# A helical minibinder against a T9SS type A sorting domain

A phenylalanine, set in a β-strand among other nonpolar side chains, is the most distinctive residue of the site examined here. It belongs to the target, a T9SS type A sorting domain-containing protein from Candidatus Poseidoniales. All structures and changes in binding described below are computed, not measured.

Target sequence: MQNTNYLNILENEDHTPSEYSLLPAYPNPFNGLVNIPFAVPYQTNSKIIIFNVIGQKVNEISIEHFGTGKHTINWNGENELGHDVGSGIYFAQLDIEGARDFQKLVYLK

Starting binder, a 69-residue helical design: DVEEAFTNLMLALLPVADDDGELAEELVESIKEKLKKYGSKDFKKALKKLSPKERKKFKKVAKKYFAKQ

That phenylalanine is target F91. With target F51, I89 and F102 it forms a hydrophobic surface, bordered by a loop carrying V53, I54 and G55 and by the basic residues R100 and K104. The binder meets it mainly through helices 1 and 2. Each round compares a variant with the parent, the best design up to that point.

## Round 1: E4Q+L9F+L11Y+L23H

In helix 1 of the binder, E4 grazes target G55 and K57, L9 rests on I54 and G55, and L11 lies against R100 and F102. In helix 2, L23 covers target I89 and F91.

The predicted affinity conferred by E4Q+L9F+L11Y+L23H trails that of the parent by a wide margin. The variant cannot be placed reliably on the target, so its contacts are unknown. Larger rings may crowd the interface, and histidine may suit a nonpolar patch poorly, but no single substitution can be blamed.

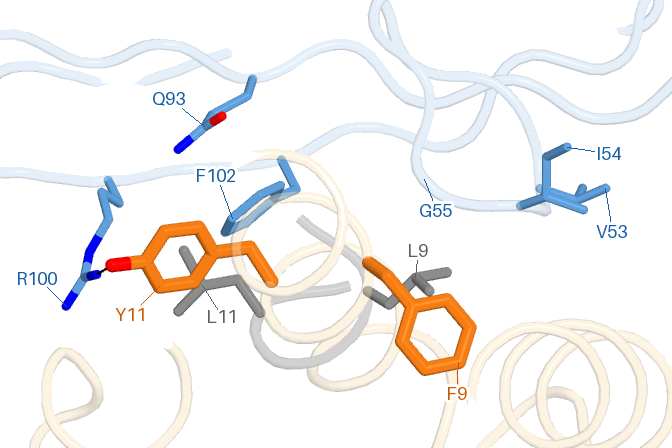
L11Y and L9F near target I54, G55, R100 and F102, with old side chains in gray, new ones in orange and target residues in blue. Here and below, any dashes link polar atoms that lie close in one sampled model; only those that persist from model to model count as bonds in the text.

## Round 2: P15F

Binder P15 lies in helix 1 and makes no persistent contact with the target.

Assessed against the target, P15F shows a predicted gain in affinity and becomes the parent. F15 packs against target F91, F102 and Q103, although a hydrogen bond from the backbone of binder K49 to target R100 is lost. The ring probably fills unused space beside the target phenylalanines, and removing proline may also steady the helix.

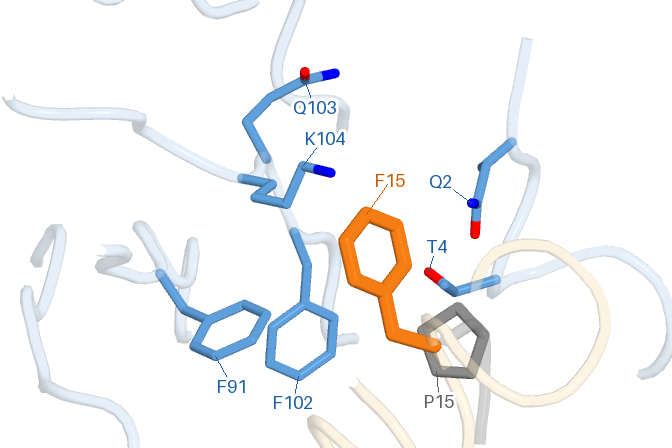
P15F beside target F91, F102 and Q103, with the old binder superposed on the new pose.

## Round 3: L11G+V28A

Binder L11 lies against target R100 and F102, while V28, in helix 2, has no lasting target contact.

The calculations point to a gain in affinity for L11G+V28A, and both substitutions are carried forward. G11 only brushes R100 and F102, A28 remains off the interface, and the backbone of binder T7 gains a hydrogen bond to target R100. Removing the leucine may let R100 approach the helix, though the two substitutions are not tested separately.

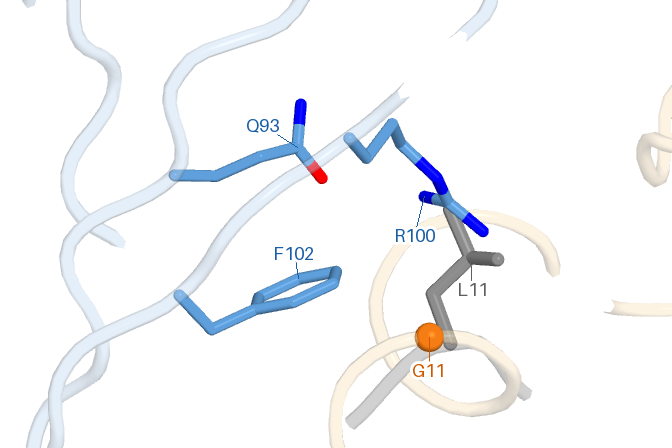
L11G opposite target Q93, R100 and F102.

## Round 4: A5N+K34Y

Binder A5, in helix 1, touches target G55. K34, in helix 2, lies against target I54 and hydrogen-bonds to its backbone.

A5N+K34Y is predicted to leave the binder about as able to bind as before, and the parent stands. N5 reaches target Q56 as well as G55, while Y34 reproduces the lysine's contacts. Both positions seem peripheral enough to accept other side chains.

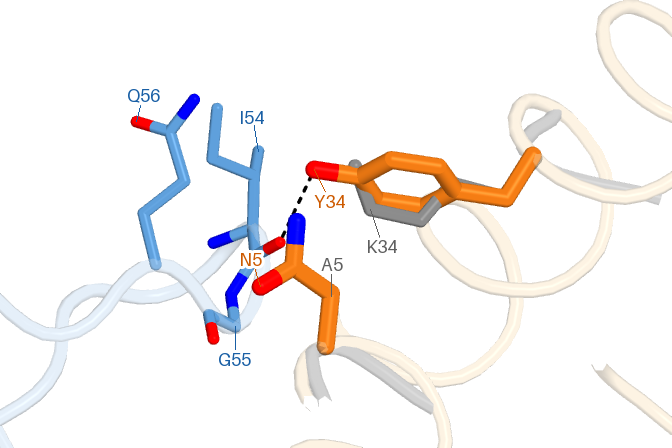
A5N and K34Y beside target I54, G55 and Q56.

## Round 5: F15M

The ring of binder F15 contacts target F91, F102 and Q103.

With F15M, affinity is expected to decrease, so phenylalanine stays. M15 still reaches F91 and F102 and exchanges Q103 for K104, but binder V16 loses its contact with target F91. A flexible methionine probably fills this aromatic corner less well than a flat, rigid ring.

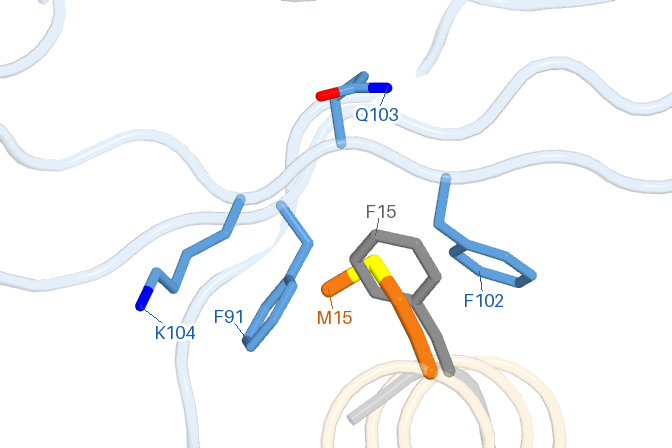
F15M among target F91, F102, Q103 and K104.

## Round 6: G11E

Binder G11, lacking a side chain, makes only glancing contact with target R100 and F102.

For predicted binding, G11E is strongly detrimental, and it is discarded. E11 packs on both residues and forms a salt bridge with R100, yet the backbone hydrogen bond from binder T7 to R100 disappears. That bond is also absent with leucine at position 11, which suggests that a sizeable side chain here obstructs the arginine's approach. Complementary charge apparently cannot repay the lost room.

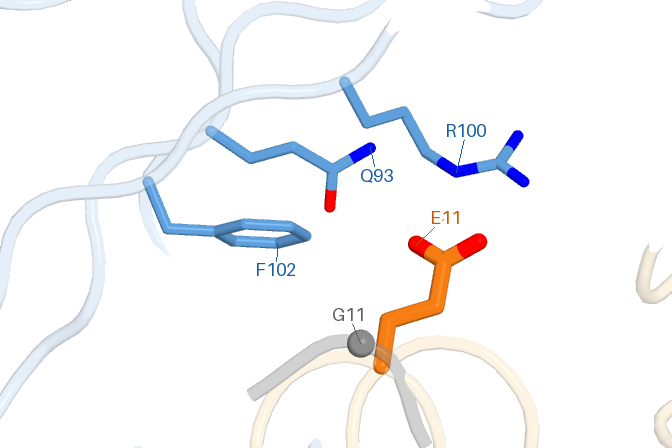
G11E facing target Q93, R100 and F102.

## Round 7: K34Y

Binder K34, which rests on target I54 and bonds to its backbone, is now replaced alone.

The computed affinity conferred by K34Y roughly equals that of the parent, which is retained. Y34 keeps the hydrogen bond but no longer packs against I54. Since lysine and tyrosine can both donate a hydrogen bond, positive charge seems unnecessary here.

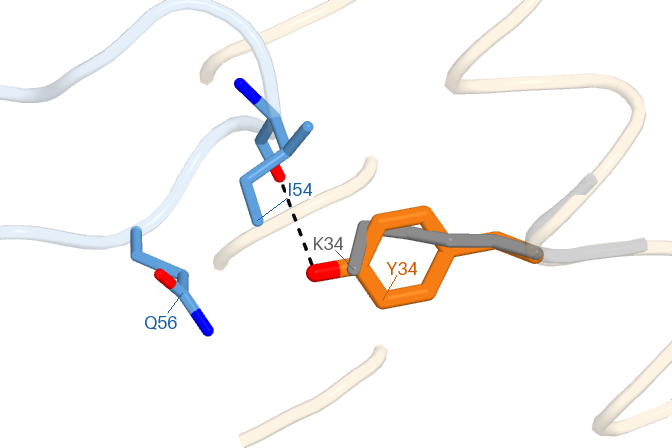
K34Y near target I54 and Q56.

## Round 8: L27P

Binder L27 sits within helix 2, against target V53 and F91.

Variant L27P shows a large predicted loss in affinity and is rejected. No dependable model of the complex emerges. Proline lacks the amide hydrogen that a helix needs and cannot match leucine's reach, so it probably distorts helix 2 while removing central hydrophobic contacts.

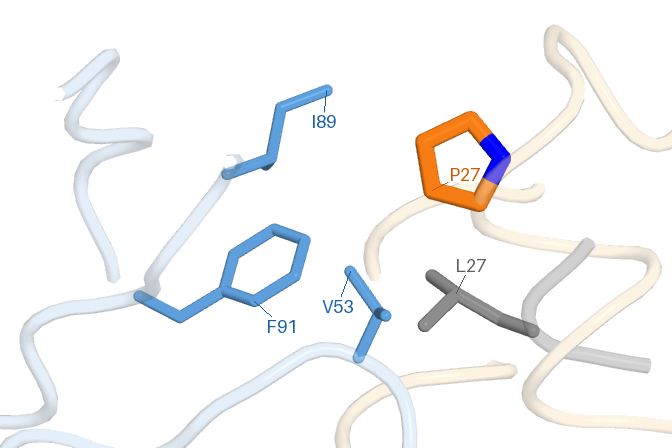
L27P near target V53, I89 and F91, with the variant superposed on the earlier design's pose.

## Round 9: A5N

This round changes only binder A5, whose contact is with target G55.

The likely reading of the prediction for A5N is no real difference in affinity, so alanine remains. N5 touches G55 just as A5 does, and its amide finds no hydrogen-bonding partner on the target, which may explain why it adds nothing.

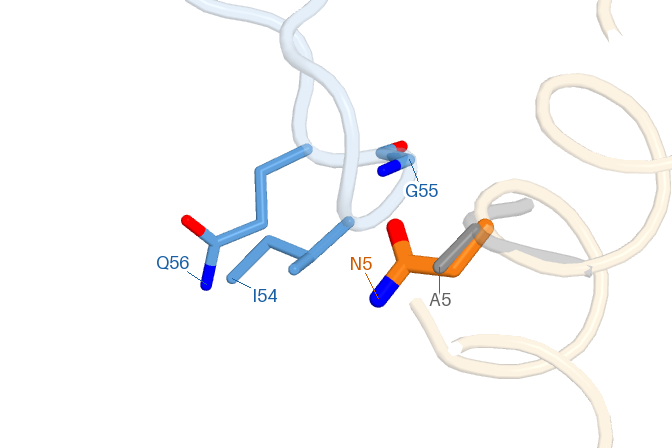
A5N beside target I54, G55 and Q56.

## Round 10: E26Q

Binder E26, in helix 2, leans on target V53.

E26Q is expected to leave the binder about equally able to bind, and it is not adopted in this round. Q26 preserves the contact. Valine offers no partner for a charge, so the hydrocarbon stretch common to glutamate and glutamine probably does the work.

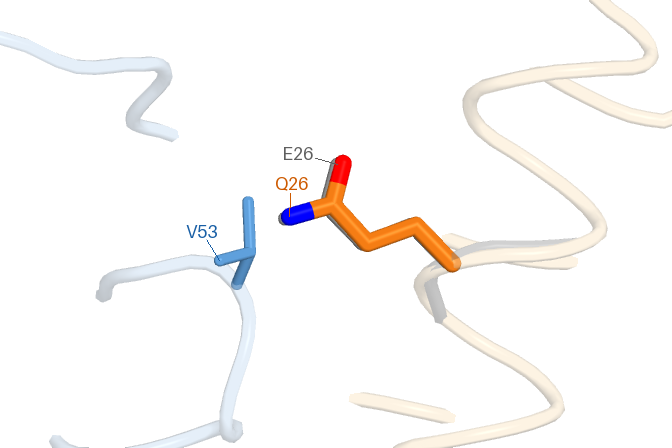
E26Q against target V53, with the old binder superposed on the new pose.

## Round 11: E3V+E29S+S30A+F43Y

Binder S30, in helix 2, hydrogen-bonds to the backbone of target V53. E3, E29 and F43, in helices 1, 2 and 3 respectively, make no sustained target contact.

With E3V+E29S+S30A+F43Y, modelled affinity stays essentially where it was, as does the parent. A30 gives up the hydrogen bond and packs on target I54, perhaps an even exchange. The other three positions remain off the interface.

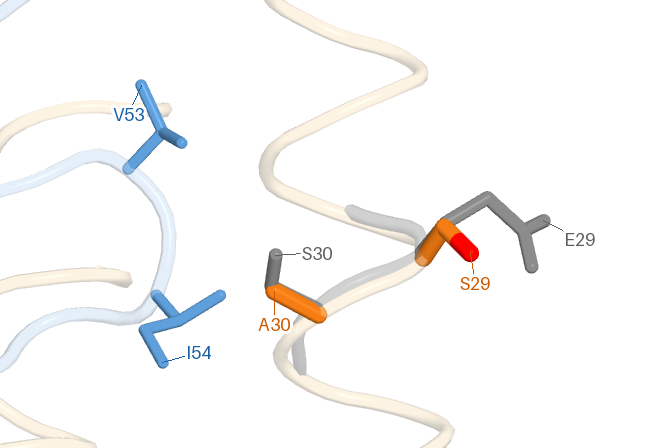
S30A and E29S near target V53 and I54.

## Round 12: S30A

Here the only change is to binder S30, the hydrogen-bond partner of the target V53 backbone.

For predicted binding, S30A is neutral, and serine is kept. A30 again settles against target I54. The hydroxyl therefore appears dispensable when a small nonpolar contact replaces it.

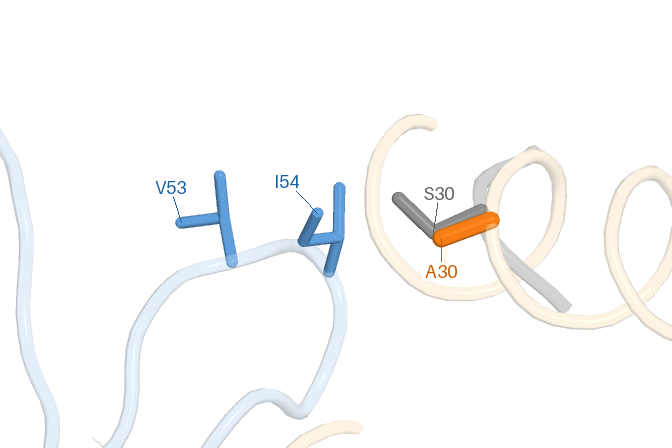
S30A beside target V53 and I54.

## Round 13: T7Y+D20E+E26Q+K68G

Binder T7, in helix 1, bonds through its backbone to target R100. D20, in the loop after that helix, forms a salt bridge with target K104, and E26 touches target V53. K68, near the binder's C-terminus, has no regular target contact.

The predicted affinity conferred by T7Y+D20E+E26Q+K68G exceeds that of the parent, and all four substitutions are carried forward. Y7 keeps the backbone bond, packs along R100 and hydrogen-bonds to target D95. E20 keeps the salt bridge and adds packing against K104. Q26 still touches V53, and G68 stays off the interface. The longer reach of Y7 and E20 is a plausible explanation, particularly as E26Q was neutral earlier, but neither is tested alone.

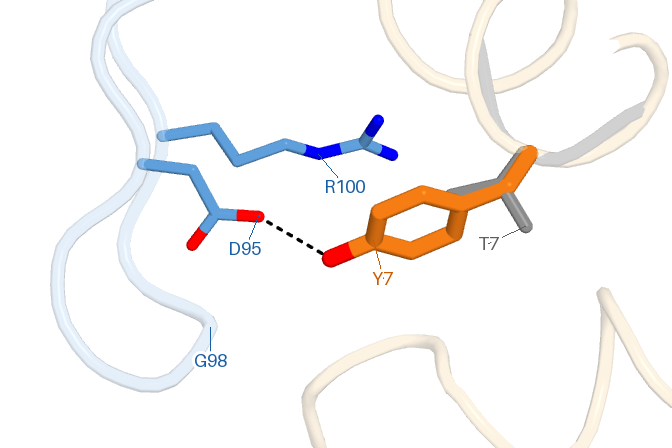
T7Y with target D95, G98 and R100.

## Round 14: E4Y+F15Q+Q26I+S30Y

Binder E4 skims target I49, G55 and K57, and F15 packs on F91, F102 and Q103. Binder Q26 touches target V53, while S30 bonds to the V53 backbone and contacts I54.

Assessed against the target, E4Y+F15Q+Q26I+S30Y shows a large predicted loss in affinity, and the parent is unchanged. The binder shifts position. Y4 hydrogen-bonds to target D95, which Y7 no longer does. Q15 leaves target F91, bonding instead to D101 and the backbone of F102, against which it still packs. I26 stays on V53, and Y30 retains only the I54 contact. Binder N8 abandons target G55 for Q93, and L9 gains contact with V53. Losing the ring at position 15 is a likely contributor, given F15M, although the tyrosines may also displace the helices.

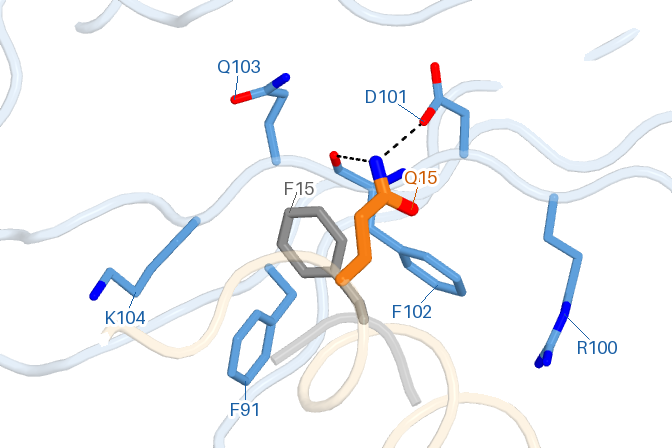
F15Q near target F91, D101, F102 and Q103.

## Round 15: A5N

Binder A5 still touches target G55 in the current parent, which carries Y7 and E20.

Once more, the prediction for A5N suggests no real difference in affinity, and alanine is retained. N5 contacts target G55 and Q56, as in round 4. The added contact at the rim seems to be worth little.

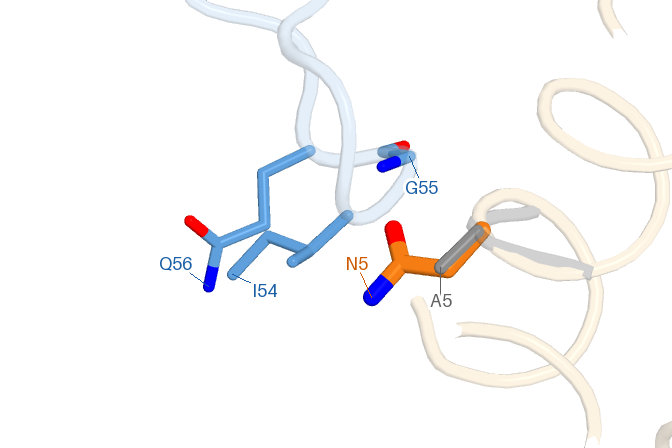
A5N alongside target I54, G55 and Q56.

## Round 16: A12F

Binder A12, in helix 1, sits directly against target F51 and F91.

A12F is predicted to leave the binder less able to bind, and it is not kept. F12 adds contacts with target G55 and F102, but binder A5 loses G55, Y7 loses its bond to D95, and L23 loses F91. The ring probably wedges apart surfaces that already fit closely.

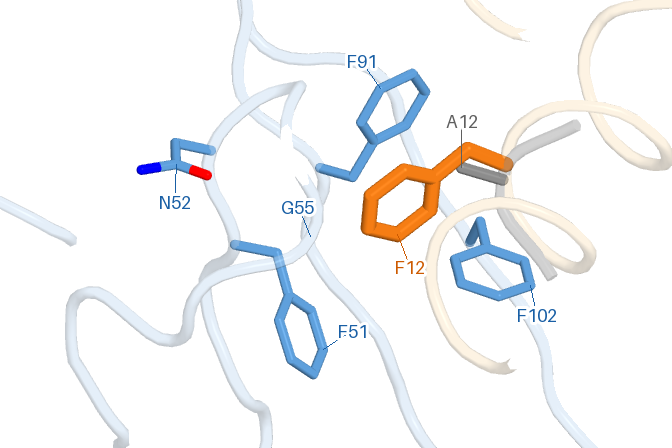
A12F among target F51, G55, F91 and F102.

## The resulting design and what the target favors

The best design overall is that of round 13, which differs from the start by T7Y+L11G+P15F+D20E+E26Q+V28A+K68G. Its predicted binding is far better than that of the starting binder, and its interface is modelled with confidence.

Final sequence: DVEEAFYNLMGALLFVADDEGELAEQLAESIKEKLKKYGSKDFKKALKKLSPKERKKFKKVAKKYFAGQ

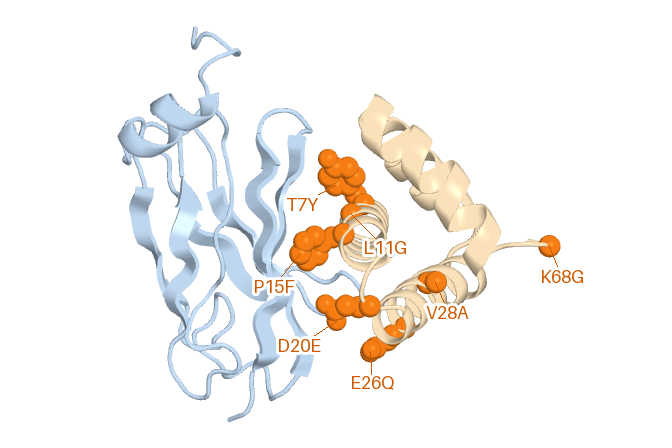
The whole final complex, with the target in pale blue, the binder in pale orange and side chains that differ from the start as orange spheres.

The predictions favor a nonpolar core around target F91, formed by binder A12, F15, V16, L23 and L27. Size matters by position: an aromatic ring suits 15, between target F91 and F102, whereas alanine suits 12 and glycine suits 11, where target R100 appears to need room.

Around this core, the best model has tyrosine at binder position 7 spanning target R100 and D95, glutamate at 20 paired with K104, and glutamate at 54 paired with R100. Binder N8 and L9 hold the target loop around I54 and G55, although neither is varied alone. Other binder positions along that loop are tolerant, accepting alanine or asparagine at 5, glutamate or glutamine at 26, serine or alanine at 30, and lysine or tyrosine at 34.

The predictions disfavor bulk at binder positions 11 and 12, loss of the ring at 15, and proline at 27. An added contact or salt bridge is not in itself a gain, and appears costly when it displaces the interactions around it.